The binder covers a face of an FHA domain-containing protein from a Chloroflexota bacterium, a surface made of several strands, their adjoining loops and a short helical stretch. All statements here about structure and binding come from computational prediction, not from measurement.

Target sequence: MDTFSTRHMDIQDSGSAMPDHLPPLESDQHILLVFTEQNQHIQFSLDHQMVLGRRCPDNSQPPDVDLATFGAYPAGVSRRHCVLRREAGKLIVMDLGSSNGTKVNDYRLTPHSPFQIVNGDALWLGRLQAWIYFKA

Starting binder, a 70-residue minibinder: SESERIMAYALKGQIRKSKKEPKRIARVVKKNAGGMSKSTLKELVELIEKVYKGSKSKEIKELLKFLKKQ

Predicted structure:
Amino acid sequence: MDTFSTRHMDIQDSGSAMPDHLPPLESDQHILLVFTEQNQHIQFSLDHQMVLGRRCPDNSQPPDVDLATFGAYPAGVSRRHCVLRREAGKLIVMDLGSSNGTKVNDYRLTPHSPFQIVNGDALWLGRLQAWIYFKA
Amino acid sequence: SESERIMAYALKGQIRKSKKEPKRIARVVKKNAGGMSKSTLKELVELIEKVYKGSKSKEIKELLKFLKKQ
């Protein structure tokens, strides 16, 4: 009756999978950024899109996620640096013409061009590095 | 703690991708090891030993020594 149609093959399928579970996210809509150089992390809810950047005192259009406490200013993060967007079950990043660019792993993004992120990617806003995790 | 688990998870991912960057990963792991439980540190040691099996890196040897003393 209780069949436990467990993913027995998940254990067998994890040849390339990490042995650890994803950290608990606050909800299925949350994105986790981990800043290992700063020994800090942040989660935020992402339904559709959110702008990442650095708040400025006189900025009338602040980012949705302010990265200032992670050393964003000296790392060259723009006030509105990139946008994260959910599209059809994917996580997309797009550089918003930032001064110092956006990278995913070793790939520098073309400004305004969407790029898909997968779990565990390194996201660079200028020189600020985060590792990104989310529930697809 | 949950923060410890989050950081450990990210570090493990970095360690798995780091074989060409032993100096960087040693610095990053040391930076984040403070406050971690002994069981978490043991998991990191085991992963580092697996990923860097046969490595002659001084930085990895020193990292393992540091972690094992925690």

At the start, the binder's first helix lies across target residues Leu32, Val34, His41, Trp131 and Tyr133, while its second helix meets the target's Thr36, Glu37 and Asn39. Each variant makes several changes to the incumbent, the best design so far, and is compared with it. Changed residues always belong to the binder, and the partners they touch belong to the target.

## Variant 1: M7E, Q14L, V28E

In helix 1, Met7 rests against the target's Val34, Thr36 and Asn39, and Gln14 hydrogen-bonds to Thr36 and lies against Trp131. Val28, in helix 2, grazes Thr36 and Glu37. Adding these changes should make binding much weaker. No reliable binding arrangement emerges, possibly because Glu7 puts a charge against nonpolar Val34 while Leu14 gives up a hydrogen bond.

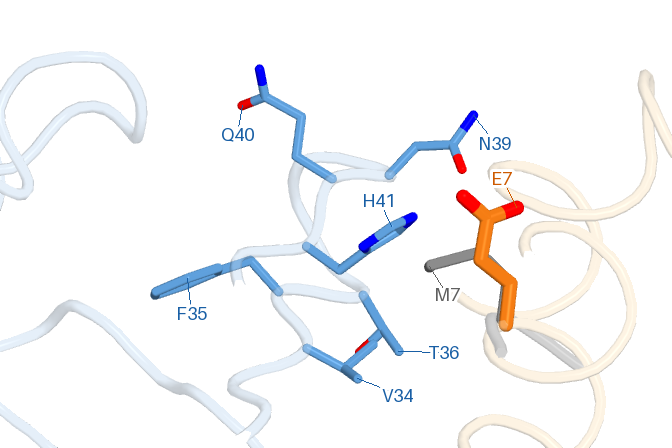
M7E overlaid on the earlier pose near target Val34, Thr36 and Asn39, with the old side chain gray, the new one orange and target residues blue. These views use one predicted model apiece and draw its polar contacts as dashes; only those that persist from model to model count as bonds in the text.

## Variant 2: E2M, M7S, R16W, N32Q

Glu2 touches the target's Pro24, Met7 covers Val34, and Arg16 has no regular partner. Asn32, in helix 2, bonds to the Thr36 backbone and touches Asn39. This set is probably far looser than the incumbent. The binder cannot be placed with confidence; serine may be too short to fill the space Met7 occupies.

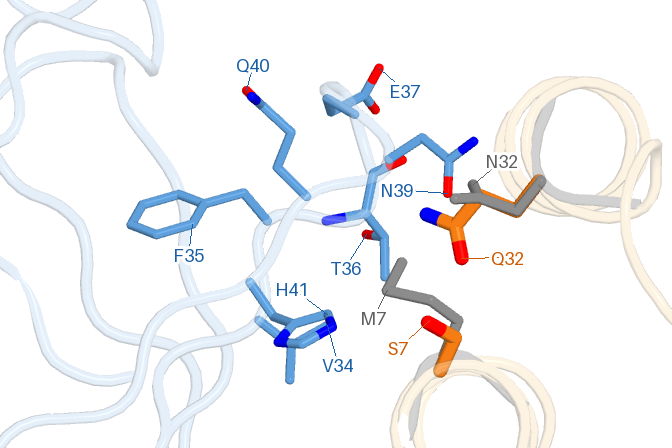
M7S and N32Q overlaid on the earlier pose, with target Val34, Thr36 and Asn39.

## Variant 3: A10E, R27Y

Ala10, in helix 1, sits against the target's Val34, and Arg27, in helix 2, forms a salt bridge with Glu37. For the complex, this pair is predicted to reduce affinity sharply. Its placement is uncertain. Glutamate plausibly crowds a snug nonpolar spot, and tyrosine cannot supply the salt bridge.

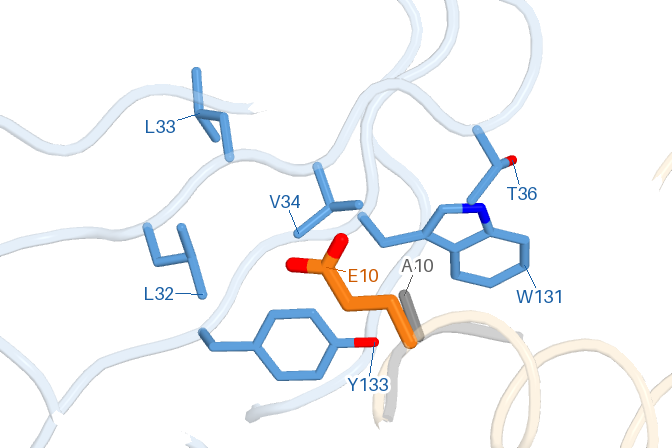
A10E overlaid on the earlier pose, with target Val34, Trp131 and Tyr133.

## Variant 4: Y9A, A10I, Q14E

Tyr9 nestles among the target's His21, Leu22, Pro23 and Tyr133. Ala10 meets Val34, and Gln14 meets Thr36 and Trp131. These changes should weaken binding greatly. The model finds no convincing fit. Removing a broadly engaged ring and adding branched bulk next door could each spoil the seating of helix 1.

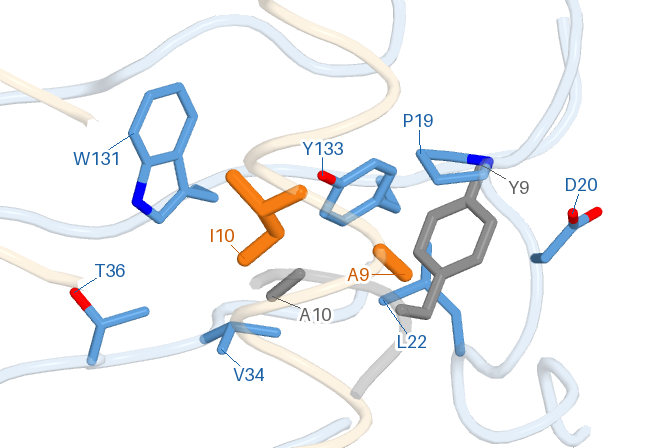
Y9A and A10I, with target Leu22, Val34 and Tyr133.

## Variant 5: E2F, K12A, R16L

Glu2 lies against the target's Pro24, while Lys12 and Arg16, further along helix 1, have no lasting contacts. The variant is probably looser than the incumbent. Phe2 still meets Pro24, the other two remain unengaged, and binder Lys17 gains a salt bridge with target Asp121. The contacts do not explain the loss. The starting design remains the incumbent.

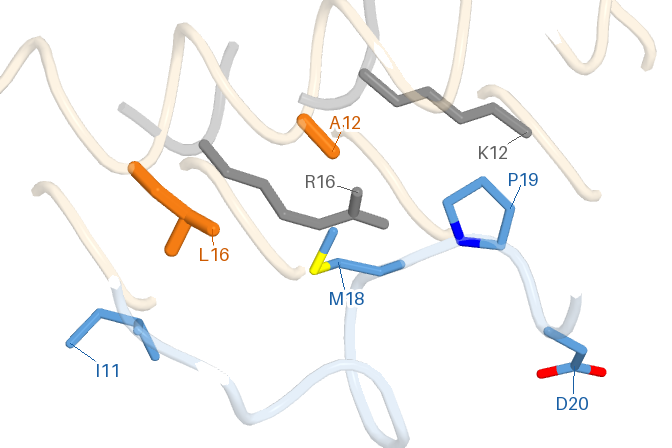
R16L and K12A, with target Met18, Pro19 and Asp20.

## Variant 6: G13N, M36Q, K58E

Gly13 is in helix 1, Met36 in the loop after helix 2, and Lys58 in helix 4; none consistently touches the target. Together the changes are predicted to enhance affinity, and the variant becomes the incumbent.

Asn13 lies against the target's Tyr133 and hydrogen-bonds to it, while Gln36 and Glu58 find no regular partner. The binder resettles, bringing its Ala10 and Leu11 against target Trp131. An amide that pairs with the tyrosine is the likeliest contributor, and replacing glycine may also steady the helix, though neither effect is tested alone.

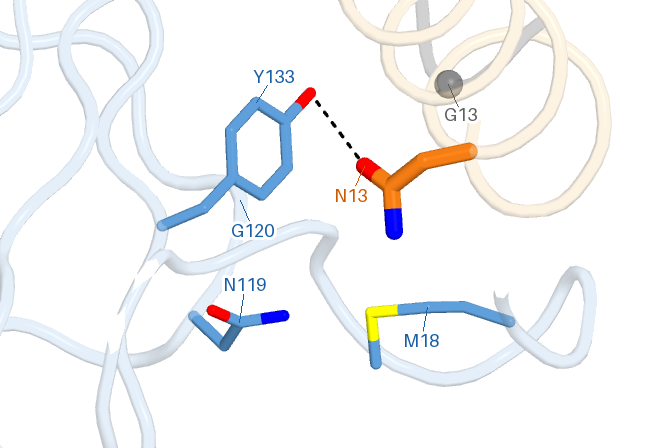
G13N, with target Asn119, Gly120 and Tyr133.

## Variant 7: I6V, A10M, Q14E

Ile6 touches the target's Pro24, Leu32 and His41, and Ala10 is enclosed by Val34, Trp131 and Tyr133. Gln14 now bonds to Tyr133 and the Gly120 backbone while lying on Trp131. Adding this trio should make binding far weaker. No dependable pose results. Methionine may overfill the alanine's space, valine has less reach, and glutamate cannot donate a hydrogen bond to a backbone carbonyl.

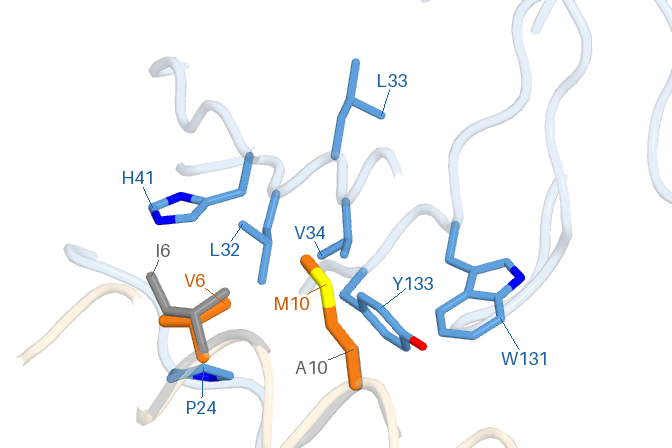
A10M and I6V overlaid on the earlier pose, with target Leu32, Val34, His41 and Trp131.

## Variant 8: S3D, K12M, R24K, N32Y

Ser3 bonds to the target's His41, and Lys12 now forms a salt bridge with Asp20. In helix 2, Arg24 brushes Trp131 and Asn32 rests on Thr36. This combination is probably looser than the incumbent.

Asp3 keeps its bond and Lys24 reaches target Glu37 and Gln129, but Met12 loses Asp20 and Tyr32 only grazes Asn39. The binder moves, and its Ala10 and Leu11 leave Trp131. The lost charge pair and the bulky ring at 32 may outweigh the gains.

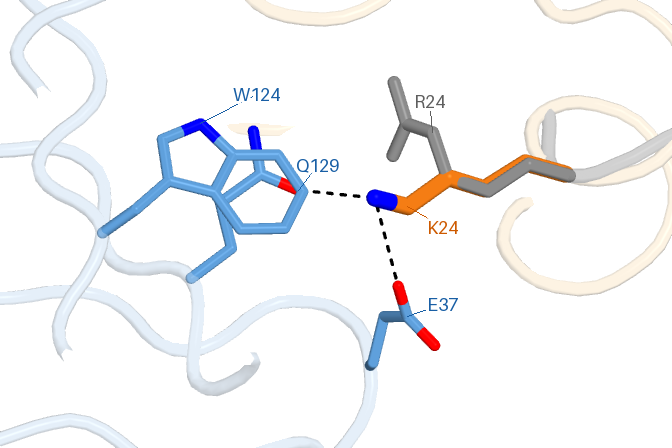
R24K, with the old binder overlaid on the new pose near target Glu37 and Gln129.

## Variant 9: N32A, T40V

Asn32 rests on the target's Thr36, and Thr40, in helix 3, has no stable contact. The pair is expected to raise affinity and is carried forward.

Ala32 still meets Thr36, and Val40 stays off the interface. Binder Met7 and Leu11 gain contact with Thr36, although binder Ser3 loses its bond to His41. A small, helix-favoring residue at 32 may let both helices close around the threonine, but Val40 could contribute through the fold.

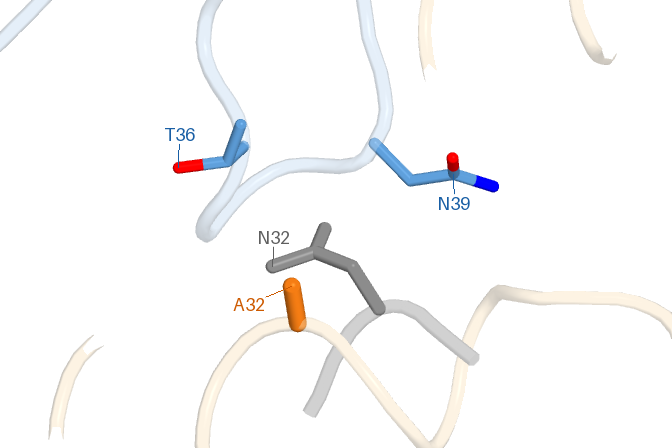
N32A, with target Thr36 and Asn39.

## Variant 10: S1N, V28I, G35R, L44I

In helix 2, Val28 touches the target's Trp131 and Gly35 makes a backbone hydrogen bond to Asn39. Ser1, at the chain's start, and Leu44, in helix 3, have no regular partners. Adding these changes should make binding tighter, so this is the new incumbent.

Arg35 keeps the backbone bond, lies along target Gln38 and Asn39, and bonds to the Glu37 backbone. Ile28 stays on Trp131; Asn1 and Ile44 remain unengaged. Arginine's reach and hydrogen-bond donors suit this polar loop and may account for much of the gain.

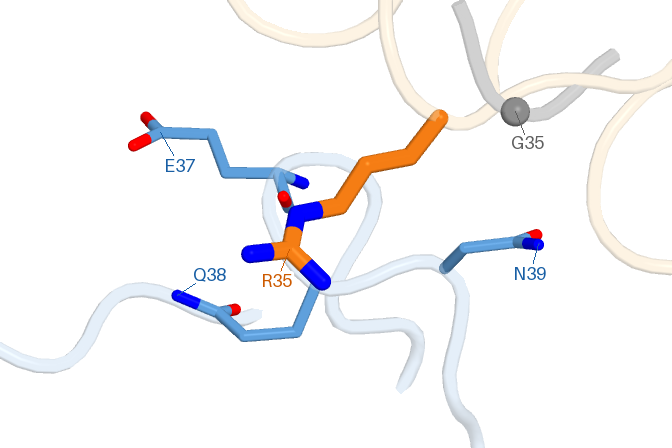
G35R, with target Glu37, Gln38 and Asn39.

## Variant 11: Q14M, R35S, I44L, K50E

Gln14 engages the target's Gly120, Trp131 and Tyr133, and Arg35 spans Glu37 to Asn39. Ile44 and Lys50, in helix 3, lack steady partners. The variant is probably looser than the incumbent. The binder repositions, with Met14 keeping only Trp131 and Ser35 only a bond to Asn39. Lost hydrogen bonds on both helices are a plausible cause.

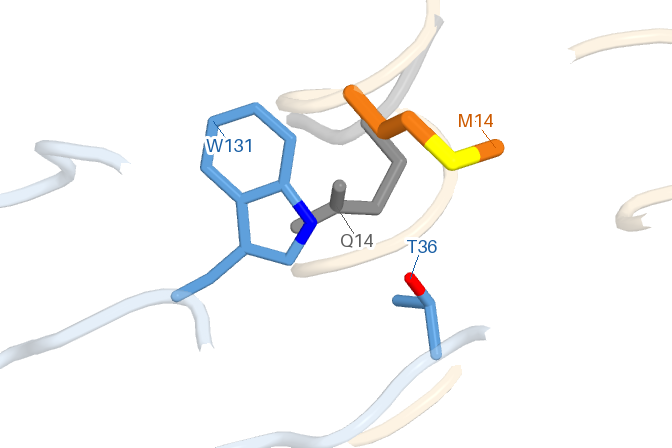
Q14M, with the old binder overlaid on the new pose near target Thr36 and Trp131.

## Variant 12: R5F, K12R, R16K

Along helix 1, Arg5 skims the target's Pro24, and Lys12 and Arg16 both form salt bridges with Asp20. These changes are predicted to lower affinity greatly.

Phe5 settles on Pro24 and Arg12 keeps its bridge, but Lys16 only brushes Met18 and Asp20. Binder Ala10 loses its backbone bond to target Tyr133, and binder Glu21 nears the like-charged target Asp106. Lysine may be a poorer fit at 16, though these shifts only partly explain so large a drop.

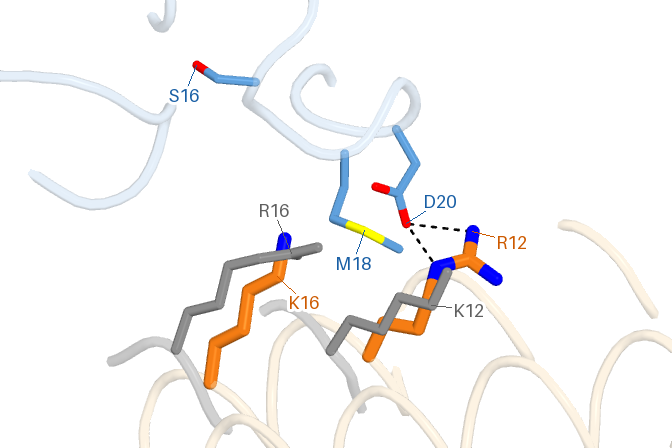
R16K and K12R, with target Ser16, Met18 and Asp20.

## Variant 13: R5L, M7W, Y9F, R16Y

Arg5 grazes the target's Pro24, Met7 reaches Val34, Thr36 and Asn39 to His41, Tyr9 spans His21 to Pro24 plus Tyr133, and Arg16 pairs with Asp20. Adding this set should make binding much weaker.

Leu5 meets Pro24 and Phe9 keeps most of its neighbors, but Trp7 retains only Thr36 and Asn39, and Tyr16 trades the salt bridge for Ser16 and Ala17. The helix is displaced, perhaps because rigid tryptophan cannot follow the surface as methionine does.

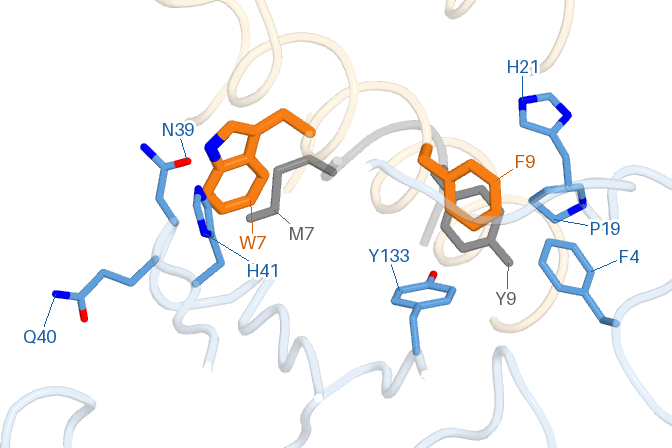
Y9F and M7W, with target His21, Asn39, His41 and Tyr133.

## Variant 14: N13Q, Q36K

Asn13 touches and bonds to the target's Tyr133, and Gln36 now bonds to the backbone of target Thr36. The pair is probably far looser than the incumbent. Gln13 touches Tyr133 without bonding, Lys36 just reaches Asn39, and the binder moves. One extra methylene may misplace the amide at 13, although the lost bond at 36 could matter as much.

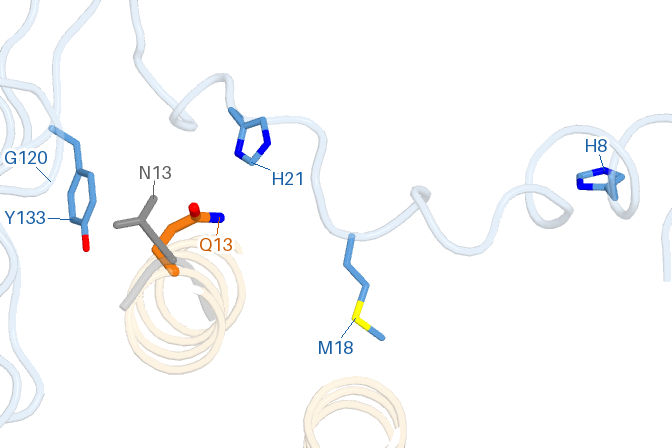
N13Q, with target His21, Gly120 and Tyr133.

## Variant 15: S3N, Q14L, K50L

Ser3 now only brushes the target's His41, Gln14 bonds to Gly120 and Tyr133 beside Trp131, and Lys50 has no regular partner. The modelled effect is reduced affinity. Asn3 bonds to His41 and Leu50 stays unengaged, while Leu14 keeps only Trp131 as the binder slides. Nonpolar contact at 14 seems not to replace the amide's two bonds.

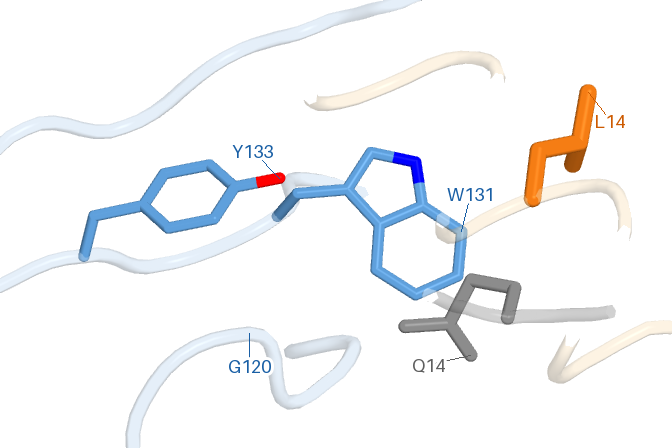
Q14L, with target Gly120, Trp131 and Tyr133.

## Variant 16: I6R, Y9F, K17L, R35M

Ile6 fills a patch formed by the target's Pro24, Leu32, Val34 and His41, with Tyr9 alongside at His21 to Pro24. Lys17 bonds to the Gly120 backbone and Arg35 to the Glu37 backbone. These changes should weaken binding severely. The binder has no well-defined position, plausibly because Arg6 brings charge into a largely nonpolar patch while two side-chain donors disappear.

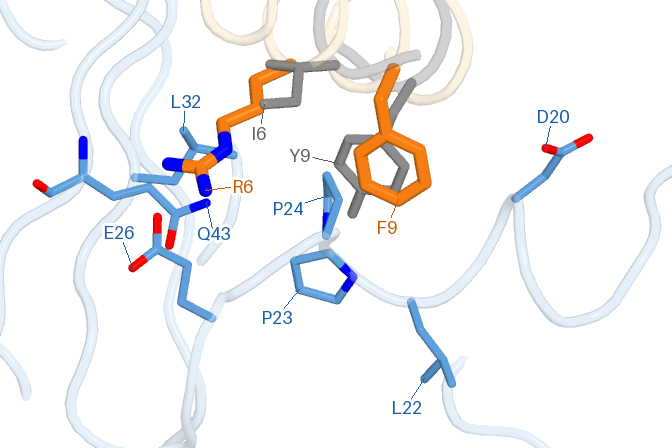
Y9F and I6R overlaid on the earlier pose, with target Leu22, Pro23, Pro24 and Leu32.

## Variant 17: A8L, Q14M, R35S, V40S

Ala8, in helix 1, and Val40 have no lasting contacts. Gln14 bonds to the target's Gly120 and Tyr133, and Arg35 lies along Glu37 to Asn39. This variant is probably looser than the incumbent. Leu8 and Ser40 stay unengaged, and the binder reorients, with Met14 keeping just Trp131 and Ser35 just Asn39. The echo of variant 11 implicates the two shared changes without separating them.

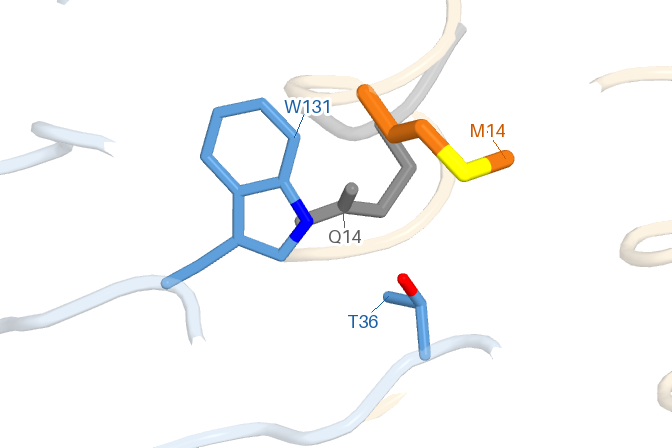
Q14M, with the old binder overlaid on the new pose beside target Thr36 and Trp131.

## Variant 18: Y9I, N13M, I28D

Tyr9 covers the target's His21 to Pro24 and Tyr133, Asn13 bonds to Tyr133, and Ile28 leans on Trp131. The trio is predicted to reduce affinity steeply. Ile9 keeps only Pro23, Met13 touches Leu22, Asn119 and Tyr133 without bonding, and Asp28 scarcely reaches Gln129 and Trp131. Less nonpolar coverage and a lost hydrogen bond probably add up.

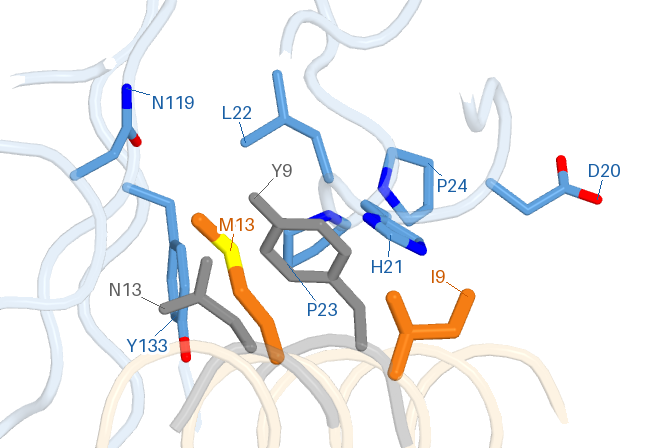
Y9I and N13M, with target Leu22, Pro23, Asn119 and Tyr133.

## What this target favors

The best design overall is variant 10, which carries S1N, G13N, V28I, N32A, G35R, M36Q, T40V, L44I and K58E. It is predicted to bind far better than the start, with a confidently modelled interface.

Final binder: NESERIMAYALKNQIRKSKKEPKRIARIVKKAAGRQSKSVLKEIVELIEKVYKGSKSEEIKELLKFLKKQ

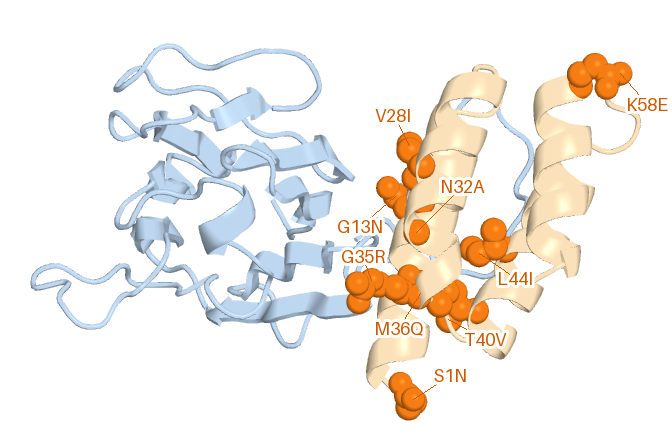
The whole final complex, with the target pale blue, the binder pale orange and side chains that differ from the start as orange spheres.

Because changes always come in groups, the preferences at individual positions are inferences. In the binder's first helix, the predictions favor a nonpolar core: Ile6 on the target's Leu32 and Val34, flexible Met7 between Val34 and His41, Tyr9 along His21 to Pro24, and small Ala10 against Val34 and Tyr133. Beside that core they favor hydrogen bonds, from binder Asn13 and Gln14 to target Tyr133 and from binder Gln14 and Lys17 to the Gly120 backbone. Binder Lys12 and Arg16 supply positive charge for target Asp20.

In and just after helix 2, the predictions favor nonpolar Ile28 on the target's Trp131, small Ala32 against Thr36, and Arg35 and Gln36 bonding to the backbone of the Thr36 to Asn39 loop. They disfavor charge at binder positions 6, 7, 10 and 28, extra bulk at 7, 10 and 32, loss of the ring at 9, and replacement of the amides at 13 and 14 or the arginine at 35.